Shaping a nanobody against an Enterococcus helicase

Our target is a helicase from Enterococcus, or possibly one domain of it, with this sequence: MKKVIVQYGGVSLNRLCQQLEENQIHLNAYANQLLRHPQLSLSADKQRAACVIVPLKELGLPQGGSLTEIFAAAPSYGLTCCTLEMALHFRLSYRQLANSTGLKSQGKAPAAAITIASVPLEKTDDFPKGFYVRRIDGVDWLRGYTCDARHQFAPDDLFLFQRRDPLSERLN

The site is a largely helical surface bordered by loops. Facing it is a nanobody of 116 residues, which starts out as: EVQLVESGGGLVQAGGSLRLFCAASGFISSDTLAAWLRQAPGKRREWVALISPDGRAKYADSVKDRFTISRDNAKNTVSLQMNSLKPEDTAIYFCARWLGLVKVLWGQGTQVTVSS

In silico complex, binder last:
């Protein structure tokens, strides 16, 4: 697991989108759907979260799993979902992704992609579940993704989770 | 609304077996992930076994080859066969069903105590 501090909050959506453009971070259509959603929530105050980038095999999923299985496994490791706002700030601050080619992998997440675990805005599988990030041919992307209940993530696929508050863990 | 009720817990000597049973008080779609989790004193709740709607099971390394999760979609039940029990398996065992990606229905738990 790789530890990352995500600073977020206190920035309007318009300013965040302007920062993405200023930093030449590209968006796909699914990312734009997420950004336009009326339930997208932003924090008024600056905050920080202790997060981890974790391959699925380190969540007890040596053969990977579905998105539901990933979210079911994470609490056993002291992890909980991020927010969509955190994904925007994470992309702006985390520029260390390994470059990949533009060639499509057969329905799998590209190498060195990181999926930001977040609670979906909609229950339907044809609306994006959240963001993932990658770097393709020198271009940084913040992308939305869809998946259904049968989709299987690979054991080396990377997810960003936030660490749970230690006080909350004692109450479980 | 719908409640999950665990049964089959108790006191057993090391090397023994128990079968845990989980029943729902009402309708839950059979197209849901089901699981058993456990919480030992002073530890976080950890997943033990997961079972997909199509019957594929996944196990935590600590229980692999000793525990078997199964589901009966017609009766809407989930069970956990626990063989070769060890004192380290002592915990409260919880049944869980996913009603969506993040919405989870929990049982109240059943105590399993394994004496040496």
């Amino acid at each position: 697991m790789k530890k990352v501090i995500v600073q977020y909050g206190g920035v309007s959506l318009n300013r965040l989108c302007q920062q993405l453009e200023e930093n030449q971070i590209h968006l796909n259509a699914y990312a734009n759907q997420l950004l336009r959603h009326p339930q997208l929530s932003l924090s008024a105050d600056k905050q920080r979260a202790a997060c981890v980038i974790v391959p699925l095999k380190e969540l007890g999923l040596p053969q990977g799993g579905s998105l539901t299985e990933i979210f079911a496994a994470a609490p056993s490791y002291g992890l909980t979902c991020c927010t969509l706002e955190m994904a925007l700030h994470f992309r702006l601050s985390y520029r260390q992704l390994a470059n990949s080619t533009g060639l499509k992998s057969q329905g799998k997440a590209p190498a060195a992609a990181i999926t930001i675990a977040s609670v979906p805005l909609e229950k339907t599988d044809d609306f994006p579940k959240g963001f993932y990030v990658r770097r393709i041919d020198g271009v940084d992307w913040l992308r939305g993704y869809t998946c259904d209940a049968r989709h299987q993530f690979a054991p080396d696929d990377l997810f960003l989770f936030q660490r749970r508050d230690p006080l909350s863990e004692r109450l479980n | 609304e719908v409640q999950l009720v665990e049964s089959g817990g108790g006191l057993v000597q090391a090397g023994g077996s128990l079968r845990l049973f989980c029943a729902a008080s009402g309708f839950i779609s059979s197209d849901t992930l089901a699981a058993w989790l456990r919480q030992a004193p002073g530890k976080r709740r950890e997943w033990v076994a997961l079972i997909s709607p199509d019957g594929r099971a996944k196990y935590a390394d600590s229980v692999k080859d000793r525990f078997t999760i199964s589901r009966d979609n017609a009766k809407n039940t989930v069970s956990l066969q626990m063989n070769s029990l060890k004192p380290e398996d002592t915990a409260i065992y919880f049944c869980a069903r996913w009603l969506g990606l993040v919405k989870v229905l929990w049982g109240q738990g059943t105590q399993v105590t394994v004496s040496s």

Both the structures and the changes in binding are computed, and neither has been measured. Residues are numbered sequentially along each chain, without an antibody scheme.

At the centre of the site are the target's helical residues from Leu67 to Tyr77, with Val119 and Pro120 in a loop nearby. All three of the nanobody's binding loops, the CDRs, reach this surface. Its framework joins in too: Trp47 lies against the target's Gly60 and Ala73, and Arg44 forms a salt bridge with the target's Glu169. Each trial changes the working design, meaning the best so far, and is judged against it.

We begin with Leu101Ala in CDR3, where the leucine nestles among the target's Leu67, Thr68, Phe71 and Pro120. The variant is predicted to bind far worse, and the swap is dropped. No reliable pose emerges, but alanine is probably too short to fill this mostly hydrophobic patch.

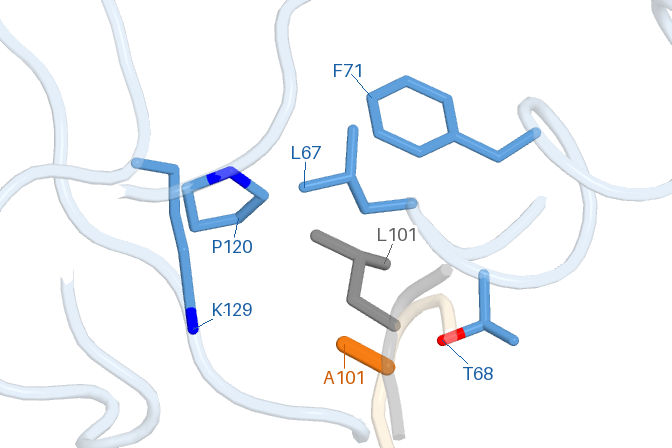
Leu101Ala is laid onto the earlier pose, with the old side chain gray, the new one orange, and target residues including Leu67, Phe71 and Pro120 blue. Here and below, any dashes link polar atoms that lie close in one sampled model; the description keeps to bonds found in a majority of the models.

Next come Leu33Ile in CDR1 and Gly100Arg in CDR3. The leucine rests on the target's Thr68 and Glu69, while the glycine just grazes Thr68. Predicted binding is far worse, so we keep neither. The nanobody cannot be placed with confidence, and either the altered branching or the bulky positive charge could be responsible.

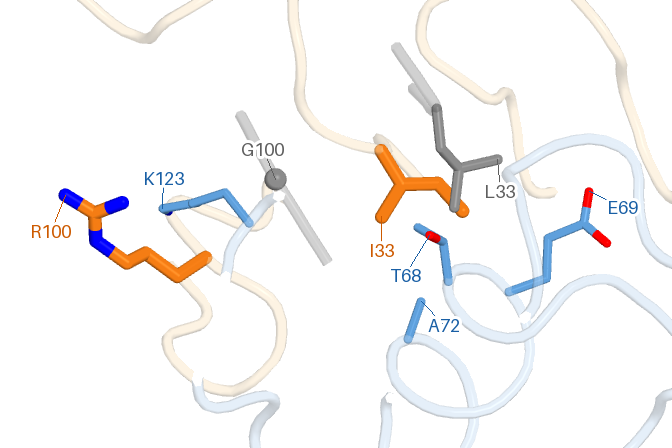
Leu33Ile and Gly100Arg appear with the target's Thr68, Glu69, Ala72 and Lys123.

The third trial pairs Leu33Lys with Lys58His in CDR2. Both original residues touch the target's Glu69, and the leucine also meets Thr68. This pair is also predicted to bind far worse and is set aside. Its pose is uncertain, though burying a lysine where leucine sat may be costly even beside a glutamate.

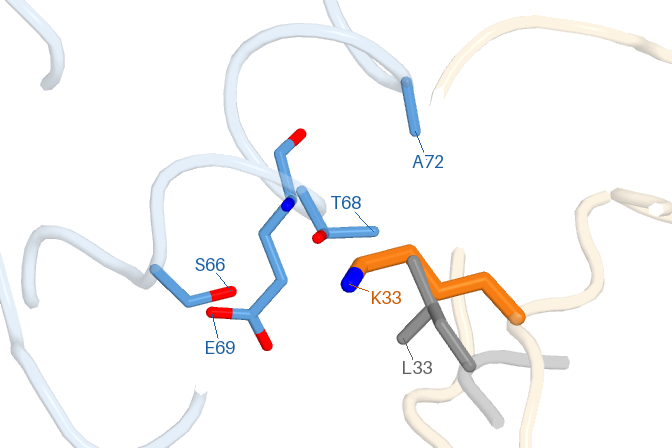
Leu33Lys is shown beside the target's Ser66, Thr68, Glu69 and Ala72.

Now take Leu33Phe with Leu101Phe, replacing the leucine on the target's Thr68 and Glu69 and the one in the patch around its Phe71. The prediction is for much worse binding, and both leucines stay. There is no dependable pose to inspect; one or both rigid rings may simply fit poorly.

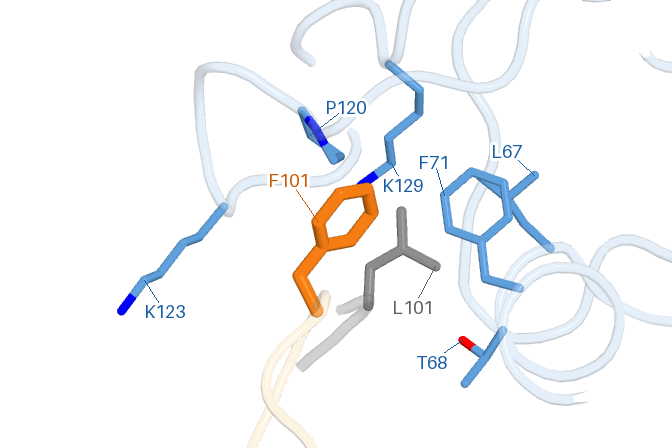
Leu101Phe is laid onto the earlier pose near the target's Leu67, Thr68, Phe71 and Pro120.

The fifth trial combines Ala34Gly with Lys58His. The alanine, in CDR1, has no lasting contact with the target, and the lysine lies against the target's Glu69. This variant is predicted to bind better, and both swaps enter the working design. Gly34 also lacks a steady contact, but His58 packs against the target's Leu61 and Glu69 and hydrogen bonds to that glutamate. Elsewhere, the binder's Trp47 gains packing against the target's Ser76, and the binder's Arg56 a hydrogen bond to the target's Gln152. A compact ring that both packs and donates a hydrogen bond plausibly suits this spot, though glycine could help by letting the backbone adjust. We cannot divide the credit.

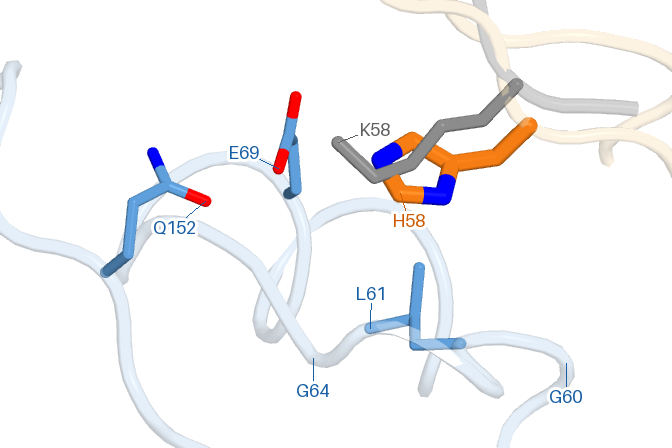
Lys58His is drawn with the target's Leu61, Glu69 and Gln152.

From there we try Leu33Arg and Leu101Met, again changing the leucines that face the target's Glu69 and Phe71, respectively. The result is predicted to bind far worse and is discarded. No convincing arrangement is found, and perhaps these long, flexible side chains cannot reproduce leucine's compact packing.

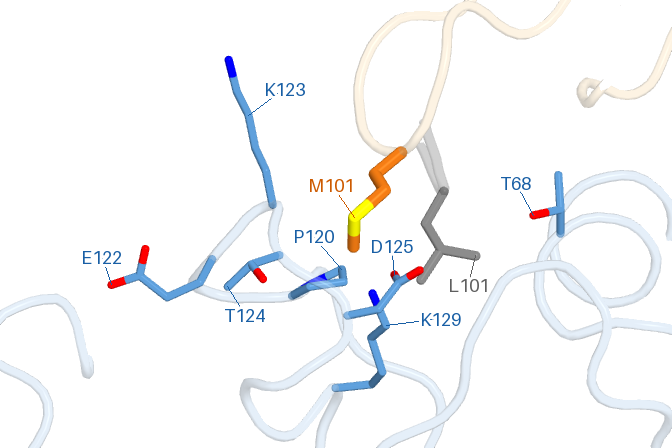
Leu101Met is overlaid on the earlier pose among the target's Thr68, Pro120, Lys123 and Lys129.

Val102Ala shortens a CDR3 residue that leans on the target's Val119. Predicted binding is about the same, and the working design keeps its valine. Alanine only brushes Val119, which suggests that this contact contributes little.

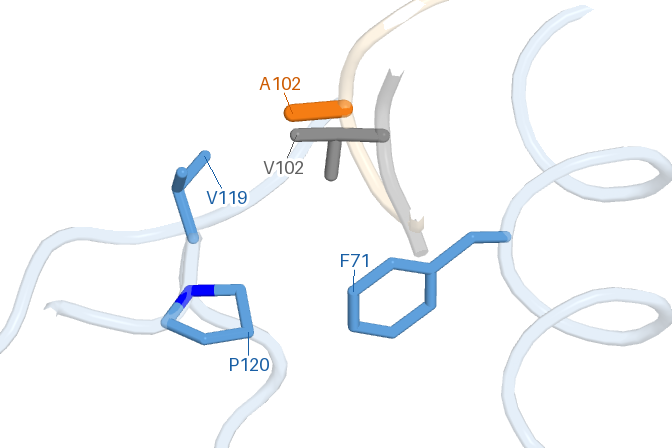
Val102Ala is shown with the target's Phe71, Val119 and Pro120.

The next swaps are Asp31Tyr in CDR1 and Ser52Leu in CDR2. The aspartate makes no steady contact, and the serine lightly touches the target's Glu69. Together they are predicted to make binding far worse, so neither is kept. The pose is unresolved, and the sparse original contacts do not explain the loss, although added bulk might.

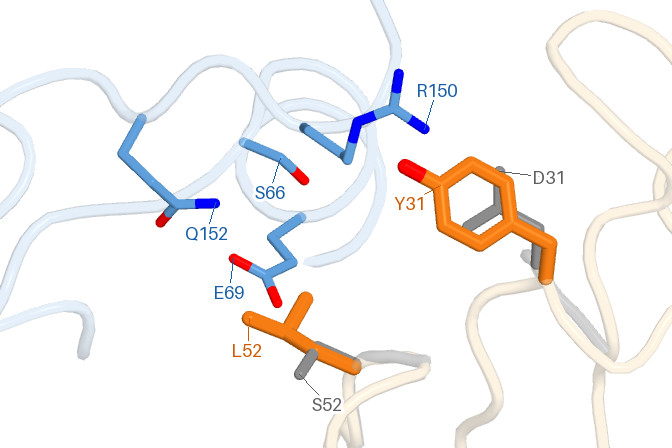
Asp31Tyr and Ser52Leu are laid onto the earlier pose with the target's Ser66, Glu69, Arg150 and Gln152.

Consider Leu50Asn in CDR2 with Trp98Leu in CDR3. The leucine sits against the target's Glu69 and Ala72, and the tryptophan covers its Thr68 and Ala72. Binding is predicted to be much worse, and we drop the pair. Without a trustworthy pose, we can only infer that a polar amide, the loss of a broad ring, or both, spoil the packing over the helix.

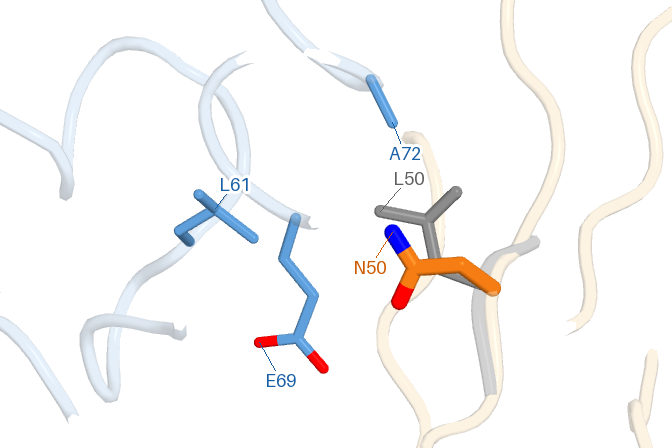
Leu50Asn is overlaid on the earlier pose beside the target's Leu61, Glu69 and Ala72.

Leu50Ile changes that same leucine alone, where it meets the target's Glu69 and Ala72. This variant is predicted to bind far worse, so leucine remains. Isoleucine keeps Ala72 and picks up the target's Ala73, but loses Glu69. Since the two side chains match in size and are both hydrophobic, the likely issue is shape: isoleucine branches closer to the backbone.

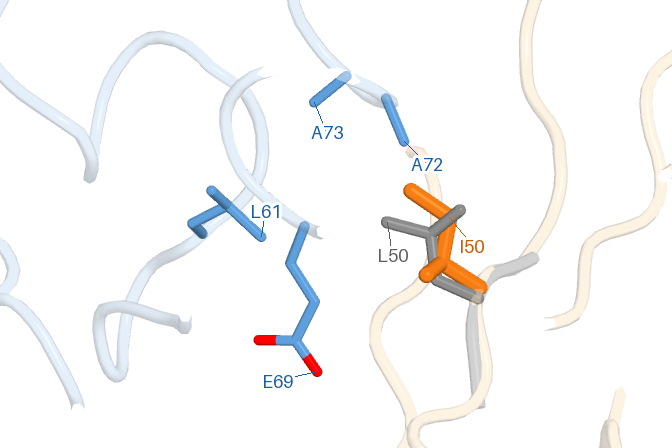
Leu50Ile appears with the target's Leu61, Glu69, Ala72 and Ala73.

Then we have Leu50Tyr with Val102Ile, altering the contact with the target's Glu69 and Ala72 and the one with its Val119. Again the prediction is far worse binding, and the working design stands. The variant has no settled placement. Given the previous trial, the tyrosine is a reasonable suspect, but it is not tested alone.

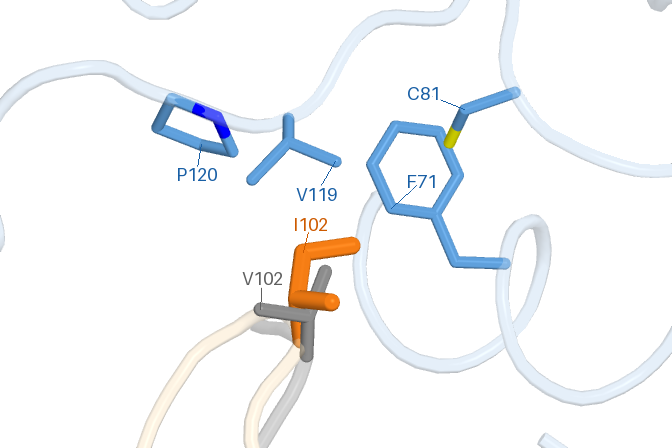
Val102Ile is drawn beside the target's Phe71, Cys81, Val119 and Pro120.

Ser30Gly and Leu33Phe both fall in CDR1, where the serine has no stable contact and the leucine lies on the target's Thr68 and Glu69. The pair is predicted to bind much worse and is left behind. Its position on the target is unclear, though a ring crowding the helix would fit this result and the earlier one involving Leu33Phe.

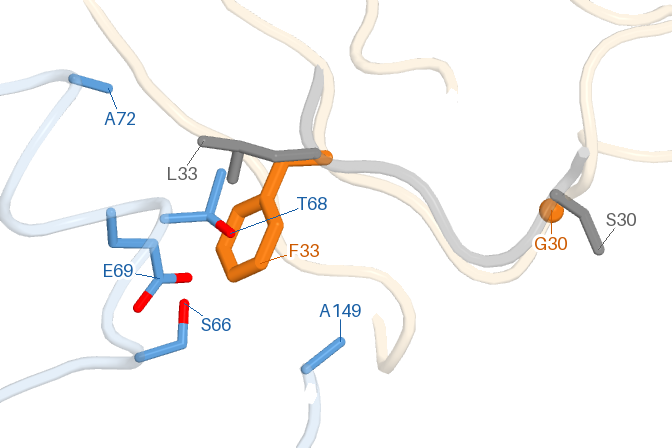
Ser30Gly and Leu33Phe are laid onto the earlier pose near the target's Thr68, Glu69 and Ala72.

Now Leu101Phe comes by itself, at the patch formed by the target's Leu67, Thr68, Phe71 and Pro120. It is predicted to bind worse and is not adopted. The ring keeps those neighbours and adds the target's Lys129, while the binder's Arg45 gains contact with the target's Asn172. The contacts alone do not explain the decline; a flat ring may match the patch less closely than leucine does.

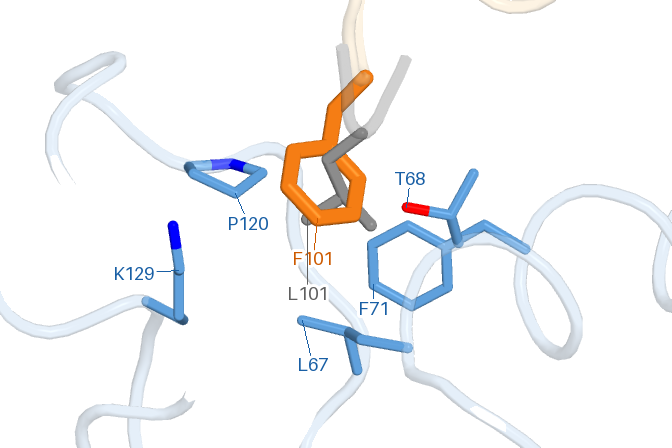
Leu101Phe is shown among the target's Leu67, Thr68, Phe71, Pro120 and Lys129.

Gly100Asp puts an acid in CDR3, where glycine skims the target's Thr68. Predicted binding is better, and the swap joins the working design. The aspartate makes only glancing contact with the target's Lys123, but opposite charges attract without tight packing, which may account for the gain.

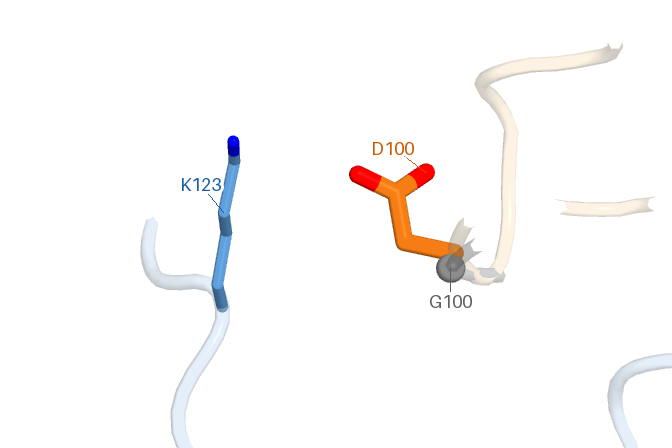
Gly100Asp appears beside the target's Lys123.

We turn to Leu33Ile with Val102Met. The leucine contacts the target's Thr68 and Glu69, and the valine its Val119. This combination is predicted to bind far worse, and neither swap is retained. No pose is reliable, but both variants containing Leu33Ile have fared badly, which points toward that swap without isolating it.

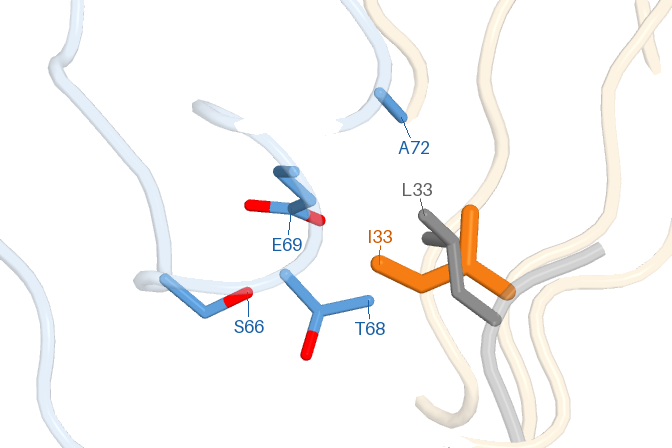
Leu33Ile is drawn with the target's Ser66, Thr68, Glu69 and Ala72.

Gly34Ala and His58Arg revisit two positions changed earlier. The glycine has no steady target contact, while the histidine touches the target's Leu61 and hydrogen bonds to its Glu69. Much worse binding is predicted, so glycine and histidine stay. The complex cannot be modelled confidently. Arginine may be too long for the histidine's place, or the restored methyl group may disturb the loop.

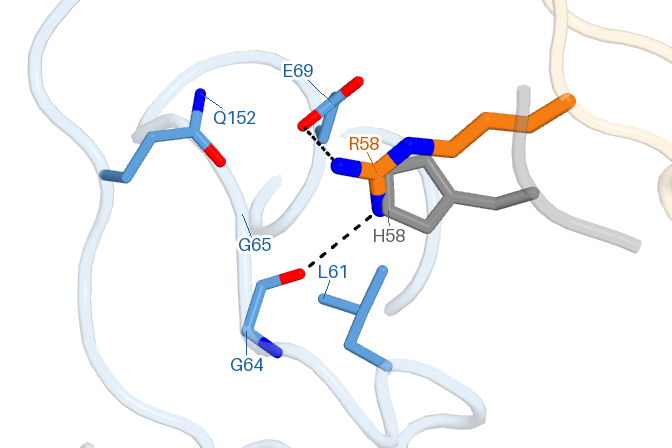
His58Arg is shown near the target's Leu61, Glu69 and Gln152.

Next, Val102Ala is paired with Lys103Glu in CDR3. The valine rests on the target's Val119, and the lysine has no consistent contact. The variant is predicted to bind better, and both swaps are carried forward. Ala102 grazes Val119, Glu103 just reaches the target's Lys123, and the binder's Arg44 gains packing against the target's Ser76. Because Val102Ala alone made little difference in an earlier working design, reversing the charge near Lys123 is a plausible explanation, though it is not tested separately.

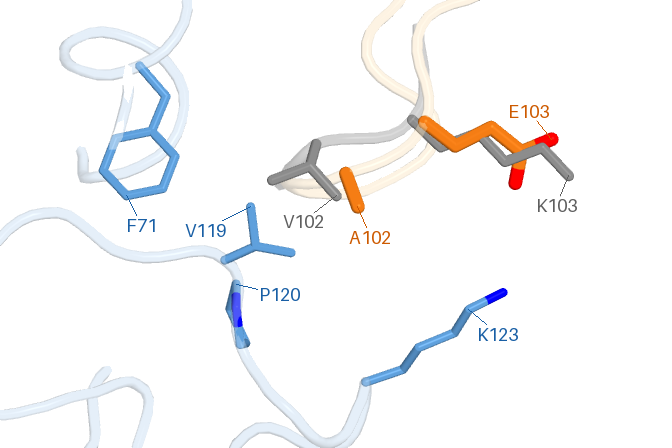
Val102Ala and Lys103Glu appear with the target's Phe71, Val119, Pro120 and Lys123.

In this more acidic loop we try Leu101Phe, where the leucine now touches the target's Lys129 as well as Leu67, Thr68, Phe71 and Pro120. It is predicted to bind worse, and leucine is kept. Phenylalanine meets exactly the same residues, again suggesting a difference in fit that the contacts do not reveal.

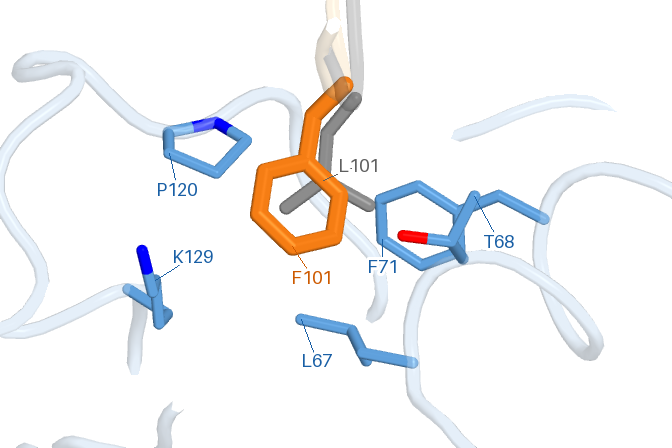
Leu101Phe is drawn among the target's Leu67, Thr68, Phe71, Pro120 and Lys129.

The best design overall therefore carries Ala34Gly, Lys58His, Gly100Asp, Val102Ala and Lys103Glu. It is predicted to bind far better than the start, with a confidently modelled interface in which its Asp100 forms a salt bridge to the target's Lys123. Its sequence is: EVQLVESGGGLVQAGGSLRLFCAASGFISSDTLGAWLRQAPGKRREWVALISPDGRAHYADSVKDRFTISRDNAKNTVSLQMNSLKPEDTAIYFCARWLDLAEVLWGQGTQVTVSS

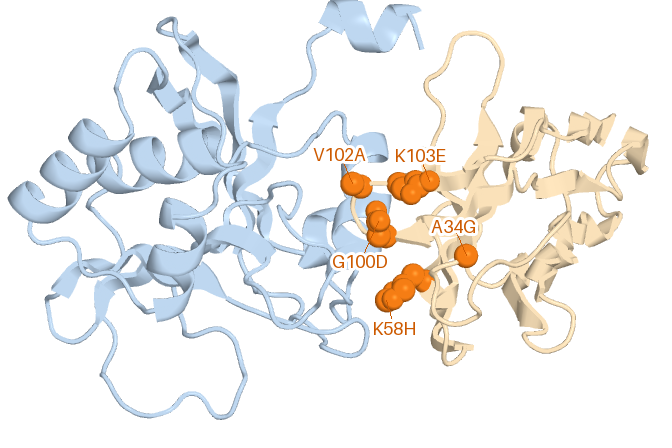
The whole final complex shows the target in pale blue and the binder in pale orange, with side chains that differ from the start as orange spheres.

So what does this target want? The predictions favor closely fitted hydrophobic side chains over its helical face, supplied by the binder's Leu33, Leu50, Trp98 and Leu101. Single swaps support leucine at 50 and 101, while the evidence for 33 and 98 comes only from pairs. The framework's Arg44 and Trp47 also hold their contacts from start to finish, although neither is varied.

Around that core, the predictions favor histidine at binder position 58, hydrogen bonding to the target's Glu69, together with glycine at 34. They also favor negative charge facing the target's Lys123, at binder position 100 and probably 103, while position 102 accepts valine or alanine. They argue against shrinking Leu101 or making it aromatic, against moving the branch of Leu50, and, less directly, against replacing Leu33 or adding bulk at 31 and 52 together. For better predicted binding, preserve the shape of the core and match the polar groups around its edge.